# A minibinder against a Chloroflexota peptidase

## The starting design and how it sat

The starting design was an 88-residue minibinder that lay with its first strand paired to a strand of its target, a peptidase from Chloroflexota. All structures and binding effects described here were computed, and none was measured in an experiment.

Target, possibly one domain of the enzyme: MNNILLVGGGEFREECLAMDSYLLESLKKKHPRVAIIPTAAANQRPEKAAENGVRYFDSLGANANPILILNRDQAEDETYFSNIHEADLIYLTGGDPKHLLETLYQTPFMATITESVSKGATLAGSSAGAMVLGSRMRFKKWMPAIGLISNTAVLPHHENSIPETVLSENQSELQSGIKLIGIDSATGVFLGDNGVKIAGKGKAIFYSRSTYKIIESAS

Starting design: SDLQEFIDDILFDVDLQFNDPEDADDYIYFARMLSDYDEAKNYKSEVEKVLKDEGYRAKLRIKKSKGKDGLDYYFVIIKVTGPIGDQR

In silico complex, binder last:
């Protein structure tokens, strides 16, 4: 699956096993190589976030390694990119979505990620990591995002949201043609050539203009 | 029309949802936000009729909600729980 995975949050935890089992099977590799990119956690504990991801994916039979791009200067400097071209799965952790956007937007590192996905890698982003992949994102207010996914904004940690309120409160963006994807924690929306699949603990809610639909994971 | 487009979208999605055994769920929800109660009643009635005619079990209701703008909105909420029987 030549795909993007959008995760609602709560990455690297037991609740994600169903979603991540489906993910790893989709890579069609016995020991898939996973790059954990903790950029969103740069101003917190980025090495710990990456270590958690490495330990988690190694425990599932992957070969995981961190790529510590923590600021824009590093995202501009290929000596920090490590062996990202060899990754079967590139994983953006959660954290600060504005910092993540500012670090990656229009950089050689983001261009390298995009090229890897076009050649068959899967790009996953959780919470902030999912938000930045849309064309717009809401962090206190609406702003442009990286734009890897056209006319889309991701609303993470969506388990307690009231979808009727989301429709009524976001009419400007929705009527302008932006689609919203609300994703529960420990739940993933797989976007690929074969369409859209949901896996994990919870549900996804797809908002378009004046409608929504709710799809739960089959588990 | 907007109603027909909504119906067509529902039918497309339920066909996909209940015809793919690897990804089939027990149910799927849809909703349409409207600003007029009589229009919401018409949406509910027409969607219910079409889903029944196409062989799906469905529960429909209208939920009233007040927006931040202070205006009332009416949500036609549809839960489709699967086909009643053979579709052909």
């Amino acid at each position: 699956m030549n795909n993007i995975l959008l995760v609602g949050g709560g990455e690297f935890r037991e609740e994600c096993l169903a979603m991540d089992s489906y993910l790893l099977e989709s890579l069609k590799k016995k020991h898939p190589r996973v790059a954990i990119i903790p950029t969103a956690a740069a101003n917190q504990r980025p090495e710990k976030a990456a270590e958690n991801g490495v330990r988690y994916f190694d425990s599932l039979g992957a070969n995981a390694n961190p790529i510590l791009i923590l600021n824009r200067d590093q995202a501009e400097d290929e000596t920090y990119f490590s062996n990202i071209h060899e990754a079967d799965l590139i994983y953006l952790t959660g954290g600060d979505p504005k910092h993540l956007l500012e670090t990656l937007y229009q950089t050689p590192f983001m261009a390298t990620i995009t090229e890897s996905v076009s050649k068959g890698a899967t790009l996953a982003g959780s919470s902030a990591g999912a938000m930045v992949l849309g064309s717009r994102m809401r962090f206190k207010k609406w702003m442009p995002a990286i734009g890897l996914i056209s006319n889309t904004a991701v609303l993470p940690h969506h388990e307690n949201s009231i979808p009727e309120t989301v429709l009524s409160e976001n009419q400007s963006e929705l009527q302008s043609g932006i689609k919203l994807i609300g994703i529960d924690s420990a739940t993933g929306v797989f976007l690929g050539d074969n369409g859209v699949k949901i896996a994990g603990k919870g549900k996804a809610i797809f908002y378009s203009r004046s409608t929504y639909k709710i799809i739960e994971s089959a588990s | 029309s907007d109603l027909q487009e909504f119906i067509d979208d529902i039918l497309f999605d339920v066909d996909l949802q209940f015809n793919d055994p690897e990804d089939a769920d027990d149910y799927i929800y849809f909703a349409r936000m409207l600003s007029d109660y009589d229009e919401a009643k018409n949406y509910k009635s027409e969607v219910e009729k079409v889903l029944k005619d196409e062989g799906y079990r469905a529960k429909l209701r209208i939920k009233k909600s007040k927006g931040k703008d202070g205006l009332d909105y009416y949500f036609v909420i549809i839960k489709v729980t699967g086909p009643i029987g053979d579709q052909r």

Binder residues Tyr29, Ala31 and Met33 formed backbone hydrogen bonds with target Ile214, Tyr212 and Ser210, respectively. Met33 also reached a target helix, against which the binder's Lys63, Lys68, Tyr73 and Phe75 rested. From the binder's first helix, Phe6 touched target Thr211 and Asp13 formed a salt bridge with target Lys213. Each round was built on, and compared with, the best design so far, called the parent.

## The face against the target helix

Round 1 put serine in place of Asp25 and glutamate in place of Met33. Predicted binding was far weaker, and the parent was kept. Loop residue Asp25 had made no steady target contact, whereas Met33 had nestled against target Leu167, Ser168, Gln171 and Ser210. The variant could not be placed reliably on the target. Burying a charge where methionine had fitted was a plausible cause, though the two mutations were not separated.

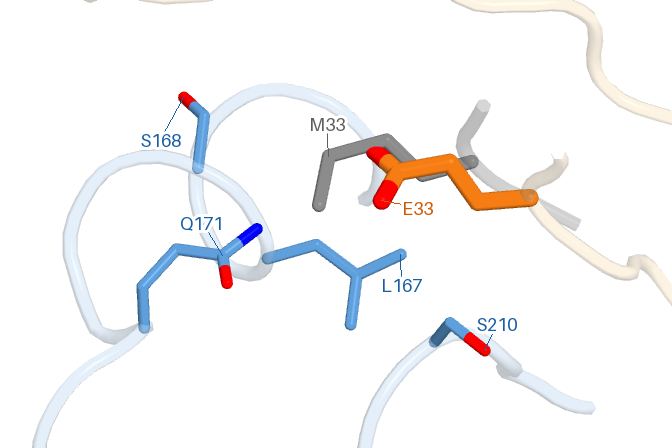
Glutamate in place of Met33, with the old side chain gray, the new one orange, and target Leu167, Ser168, Gln171 and Ser210 blue. Here and below, any dashes link polar atoms that lie close in one sampled model; the text follows the consensus of the predictions, so the two can differ.

Round 2 tried asparagine in place of Lys68, and the variant ranked about level with the parent. Both side chains touched target Glu169 from a binder loop, suggesting that the positive charge mattered little there. Binder Tyr73 lost its hydrogen bond to target Gln171 without evident cost. The mutation was not kept.

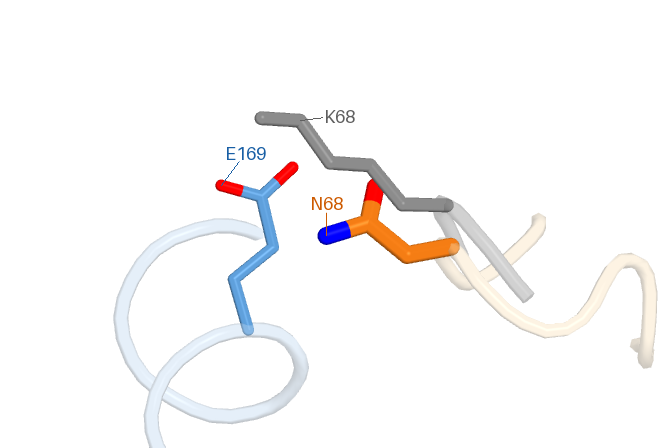
Asparagine in place of Lys68, beside target Glu169.

## The loop before the first strand

In round 3, leucine in place of Asp20 had an essentially neutral predicted effect. Neither residue made steady contact with the target from this loop position, and the parent stayed.

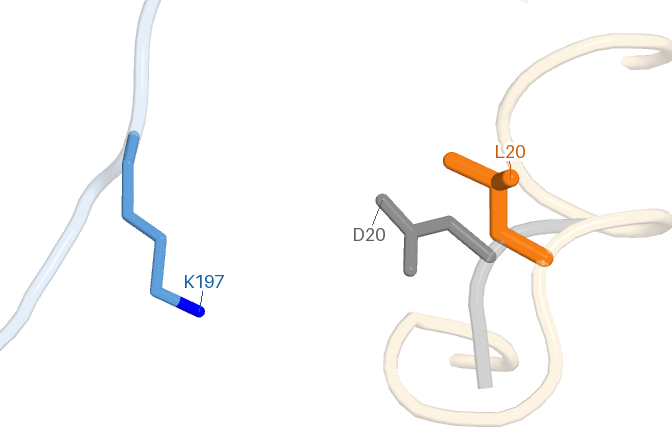
Leucine in place of Asp20, with target Lys197.

Round 4 put threonine in place of Asp23, and predicted binding was far stronger. The aspartate had only grazed target Ala218, while threonine rested against target Lys197. Hydrogen bonds appeared from binder Glu22 to target Tyr22, from binder Asp26 to the backbone of target Ala218, and between the backbones of binder Tyr27 and target Glu216. The one from binder Tyr73 to target Gln171 was lost. Removing a charge from this very acidic loop may have let it settle against the target. This variant became the parent.

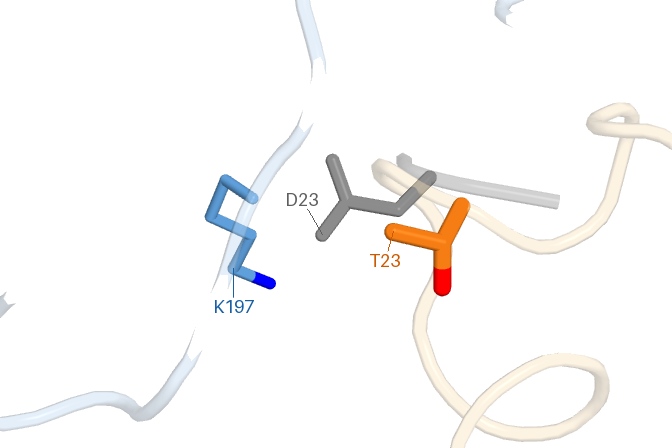
Threonine in place of Asp23, beside target Lys197.

With glutamine in place of Asp20, the round 5 variant ranked far lower and was dropped. In the new parent, Asp20 formed a salt bridge with target Lys197, but glutamine held no steady contact. The three hydrogen bonds gained in round 4 disappeared, although binder Tyr27 found other contacts with target Glu216. Since leucine had been tolerated earlier, the charge at position 20 seemed to matter only once the loop had brought it to a partner.

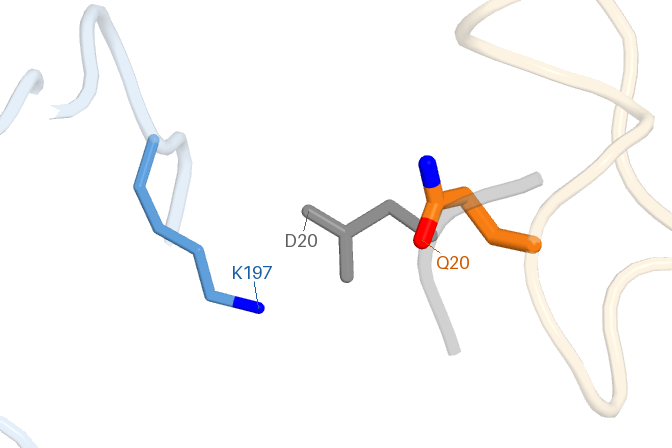
Glutamine in place of Asp20, with target Lys197.

Round 6 combined glutamate in place of Asp2 with lysine in place of Asp26. The predicted effect was strongly positive, and both were carried forward. Position 2, in the first helix, had no steady target contact either way. Asp26 had touched target Glu216 and Ser217 and bonded to the Ala218 backbone; lysine lay against Glu216 and Ser219.

The loop's other contacts shifted too. Binder Glu22 and Asp25 gained hydrogen bonds to target Ser219, and binder Thr23 met target Ala218. Hydrogen bonds to target Tyr22 and Glu216 were lost, as was the contact of binder Ile28 with target Lys213. A positive side chain probably suited the neighborhood of Glu216, but this round alone could not divide the credit.

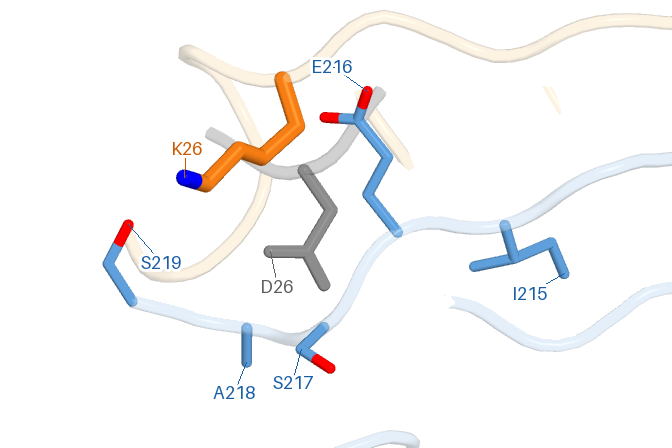
Lysine in place of Asp26, with target Ile215 through Ser219.

## The sheet and its surroundings

Round 7 placed arginine in place of Phe75, giving a variant far inferior by the score. From the binder's third strand, the phenyl ring had covered target Glu164 and Leu167. With arginine, no dependable bound arrangement emerged. The nonpolar surface of Leu167 likely needed a hydrophobic partner, whatever attraction Glu164 offered a positive charge. Phe75 was retained.

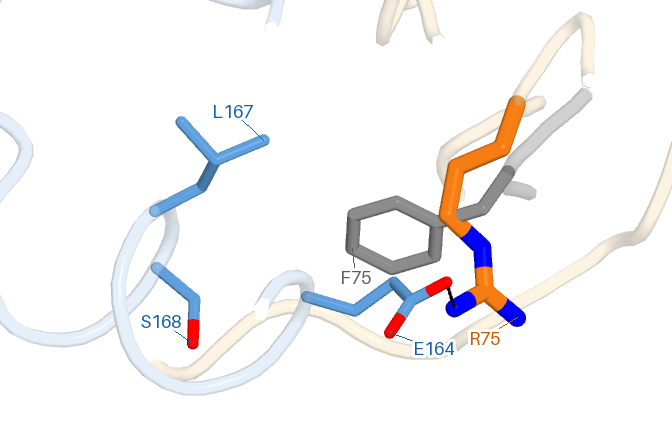
Arginine in place of Phe75, with target Glu164, Leu167 and Ser168.

In round 8, isoleucine in place of Glu22 made predicted binding weaker. This loop glutamate had formed a salt bridge with target Lys197 and a backbone hydrogen bond with target Ser219. Isoleucine only leaned on target Ala218, and binder Thr23 and Asp25 lost their holds on target Ala218 and Ser219. The new nonpolar contact apparently could not replace the polar ones, and the parent stood.

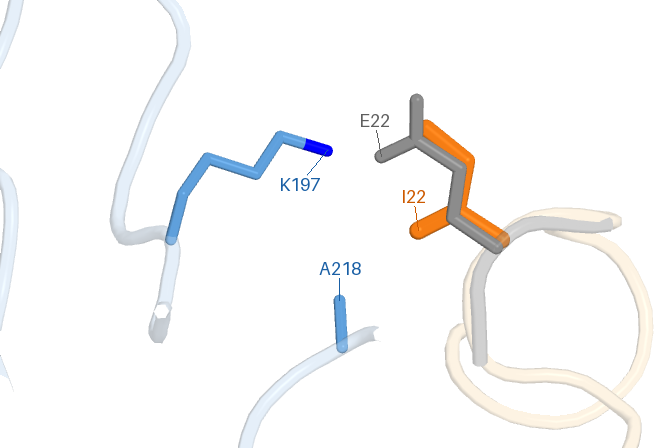
Isoleucine in place of Glu22, with target Lys197 and Ala218.

Lysine in place of Asp53, in round 9, left the ranking about unchanged. This position in the binder's second helix had no steady target contact before or after. Binder Ile28 picked up a contact with target Ile215, but the mutation was not carried forward.

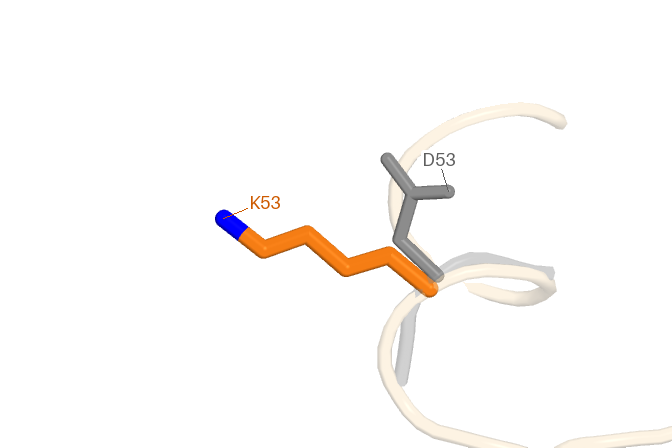
Lysine in place of Asp53, with no target residue near enough to be drawn.

Round 10 paired lysine in place of Tyr27 with serine in place of Met33. The predicted effect was negative, and neither was kept. Tyr27 had only brushed target Glu216, and lysine formed a salt bridge with it. Serine preserved the backbone bond and contact with target Ser210 but no longer reached Leu167, Ser168 or Gln171. The lost helix packing may have outweighed the new charge pair, although neither mutation was tested alone.

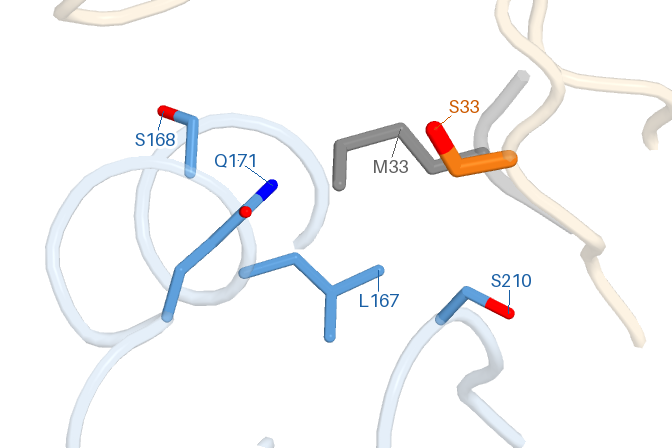
Serine in place of Met33, with target Leu167, Ser168, Gln171 and Ser210.

Round 11 introduced arginine in place of Ile77, and predicted binding was about the same. The third-strand isoleucine had made marginal contact with target Glu164 and Tyr212, while arginine formed a salt bridge with Glu164. The cost of drawing both charges out of water may have cancelled their attraction. The parent was unchanged.

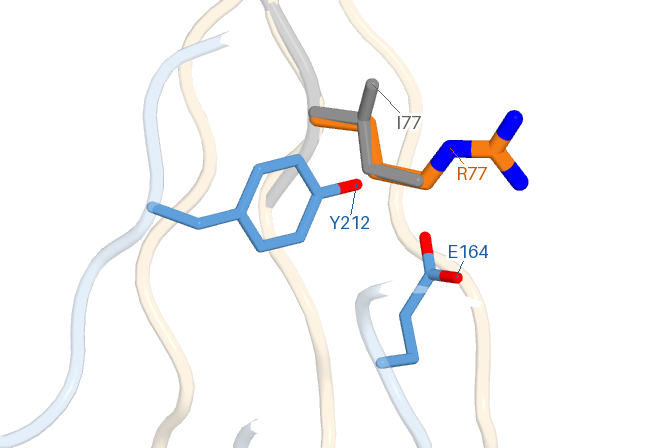
Arginine in place of Ile77, with target Glu164 and Tyr212.

## Along the target's C-terminal strand and tail

In round 12, glutamate in place of Lys26 ranked far lower and was set aside. Lysine's contacts with target Glu216 and Ser219 gave way to contacts with Ser217 and Ala218, including a hydrogen bond to the Ala218 backbone like the one aspartate had made. The contacts that binder Glu22, Thr23 and Asp25 had gained in round 6 vanished, and those regained by binder Ile28 and Tyr73 did not compensate. Because binder Glu2 was still present, this pointed to lysine as the likely source of the earlier gain.

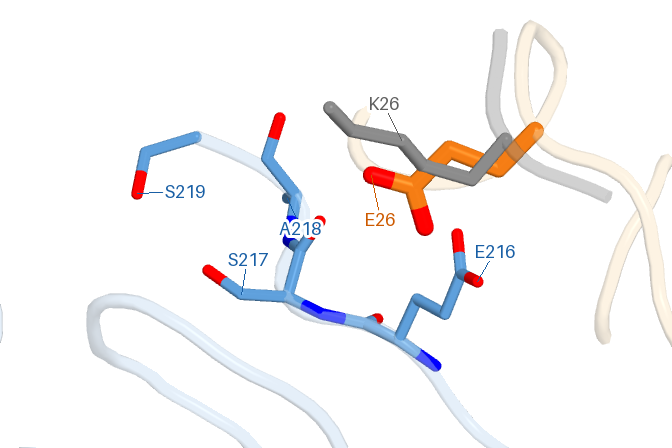
Glutamate in place of Lys26, with target Glu216 through Ser219.

Round 13 brought methionine in place of Phe6 and serine in place of Ala31. The pair was far inferior by the score and was discarded. Phe6 had rested on target Thr211, and Ala31 had sat against target Tyr212 within the strand pairing. The variant's position on the target was too uncertain to assign contacts. Losing the aromatic ring, adding a hydroxyl at a snug site, or both could have been responsible.

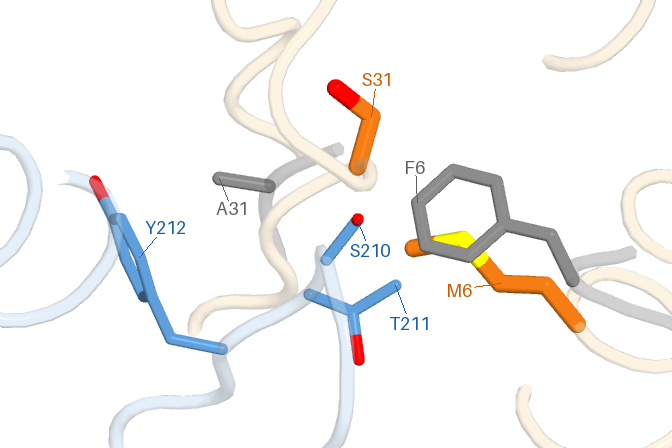
Serine in place of Ala31 and methionine in place of Phe6, laid onto the parent's pose, with target Ser210, Thr211 and Tyr212.

With methionine in place of Glu22 in round 14, predicted binding was far weaker. The salt bridge to target Lys197 and the backbone bond to target Ser219 were lost with no steady replacement, and binder Asp25 also let go of Ser219. As with isoleucine, a nonpolar residue seemed unable to anchor the loop, so Glu22 stayed.

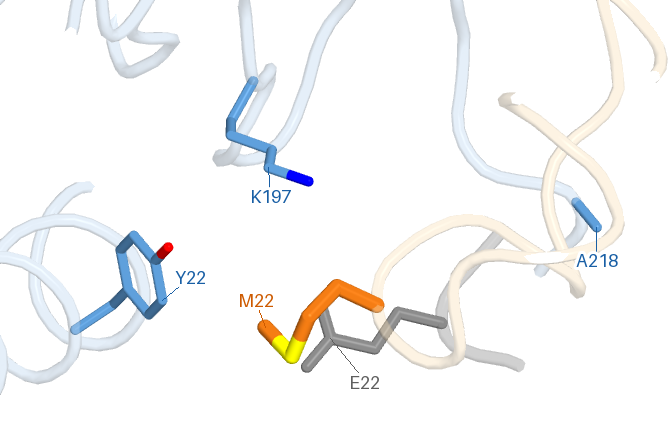
Methionine in place of binder Glu22, with target Tyr22, Lys197 and Ala218.

Round 15 put proline in place of Tyr27, and the variant ranked higher. Tyrosine had scarcely reached target Glu216, whereas proline sat against it. Its ring may also have stiffened the loop just before the first strand. The mutation was kept.

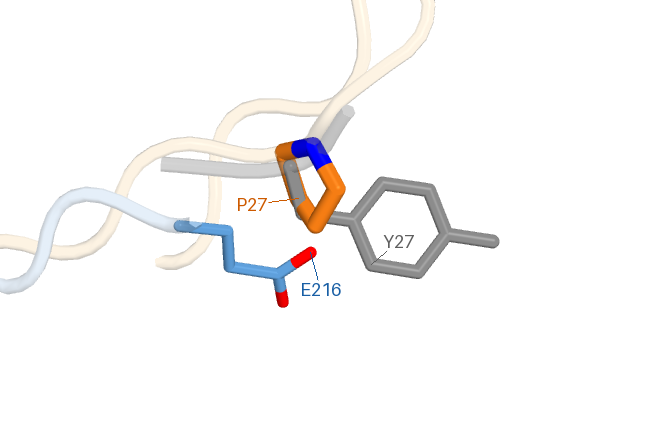
Proline in place of Tyr27, beside target Glu216.

## The whole interface

The round 15 variant was the best overall, ranking far higher than the start, with a confidently predicted interface. It carried glutamate in place of Asp2, threonine in place of Asp23, lysine in place of Asp26 and proline in place of Tyr27.

Final design: SELQEFIDDILFDVDLQFNDPETADKPIYFARMLSDYDEAKNYKSEVEKVLKDEGYRAKLRIKKSKGKDGLDYYFVIIKVTGPIGDQR

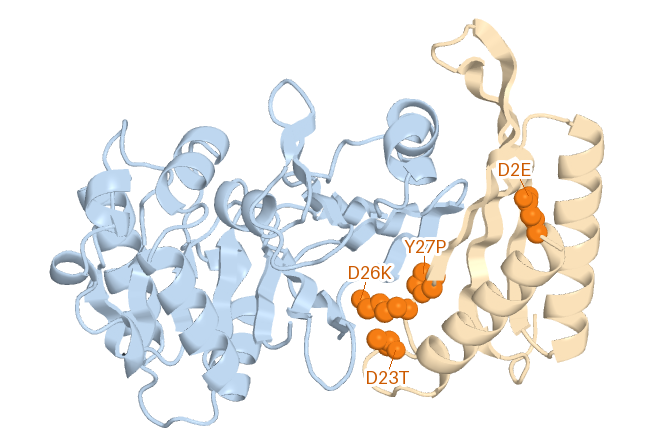
The final complex, with the target pale blue, the binder pale orange, and side chains that differ from the start as orange spheres.

The predictions favored a binder that paired its backbone with target Ser210, Tyr212 and Ile214 through positions 33, 31 and 29, and covered the helix around target Leu167 with large hydrophobic side chains, Met33 and Phe75. Binder Phe6 and Ala31 were best left alone, though they were only changed together. The salt bridges from binder Asp13 to target Lys213 and from binder Lys63 to target Glu164 persisted but were never tested.

In the binder loop facing the target's tail, the predictions favored glutamate at 22 for target Lys197, threonine over aspartate at 23, and proline at 27. They preferred lysine to an acid at 26, even though it held no steady target contact in the final model. They disfavored nonpolar residues at 22, loss of the Asp20 charge while it was paired, arginine at 75 and, on the evidence of double mutations, charged or small polar residues at 33. An added salt bridge was not in itself enough to strengthen predicted binding.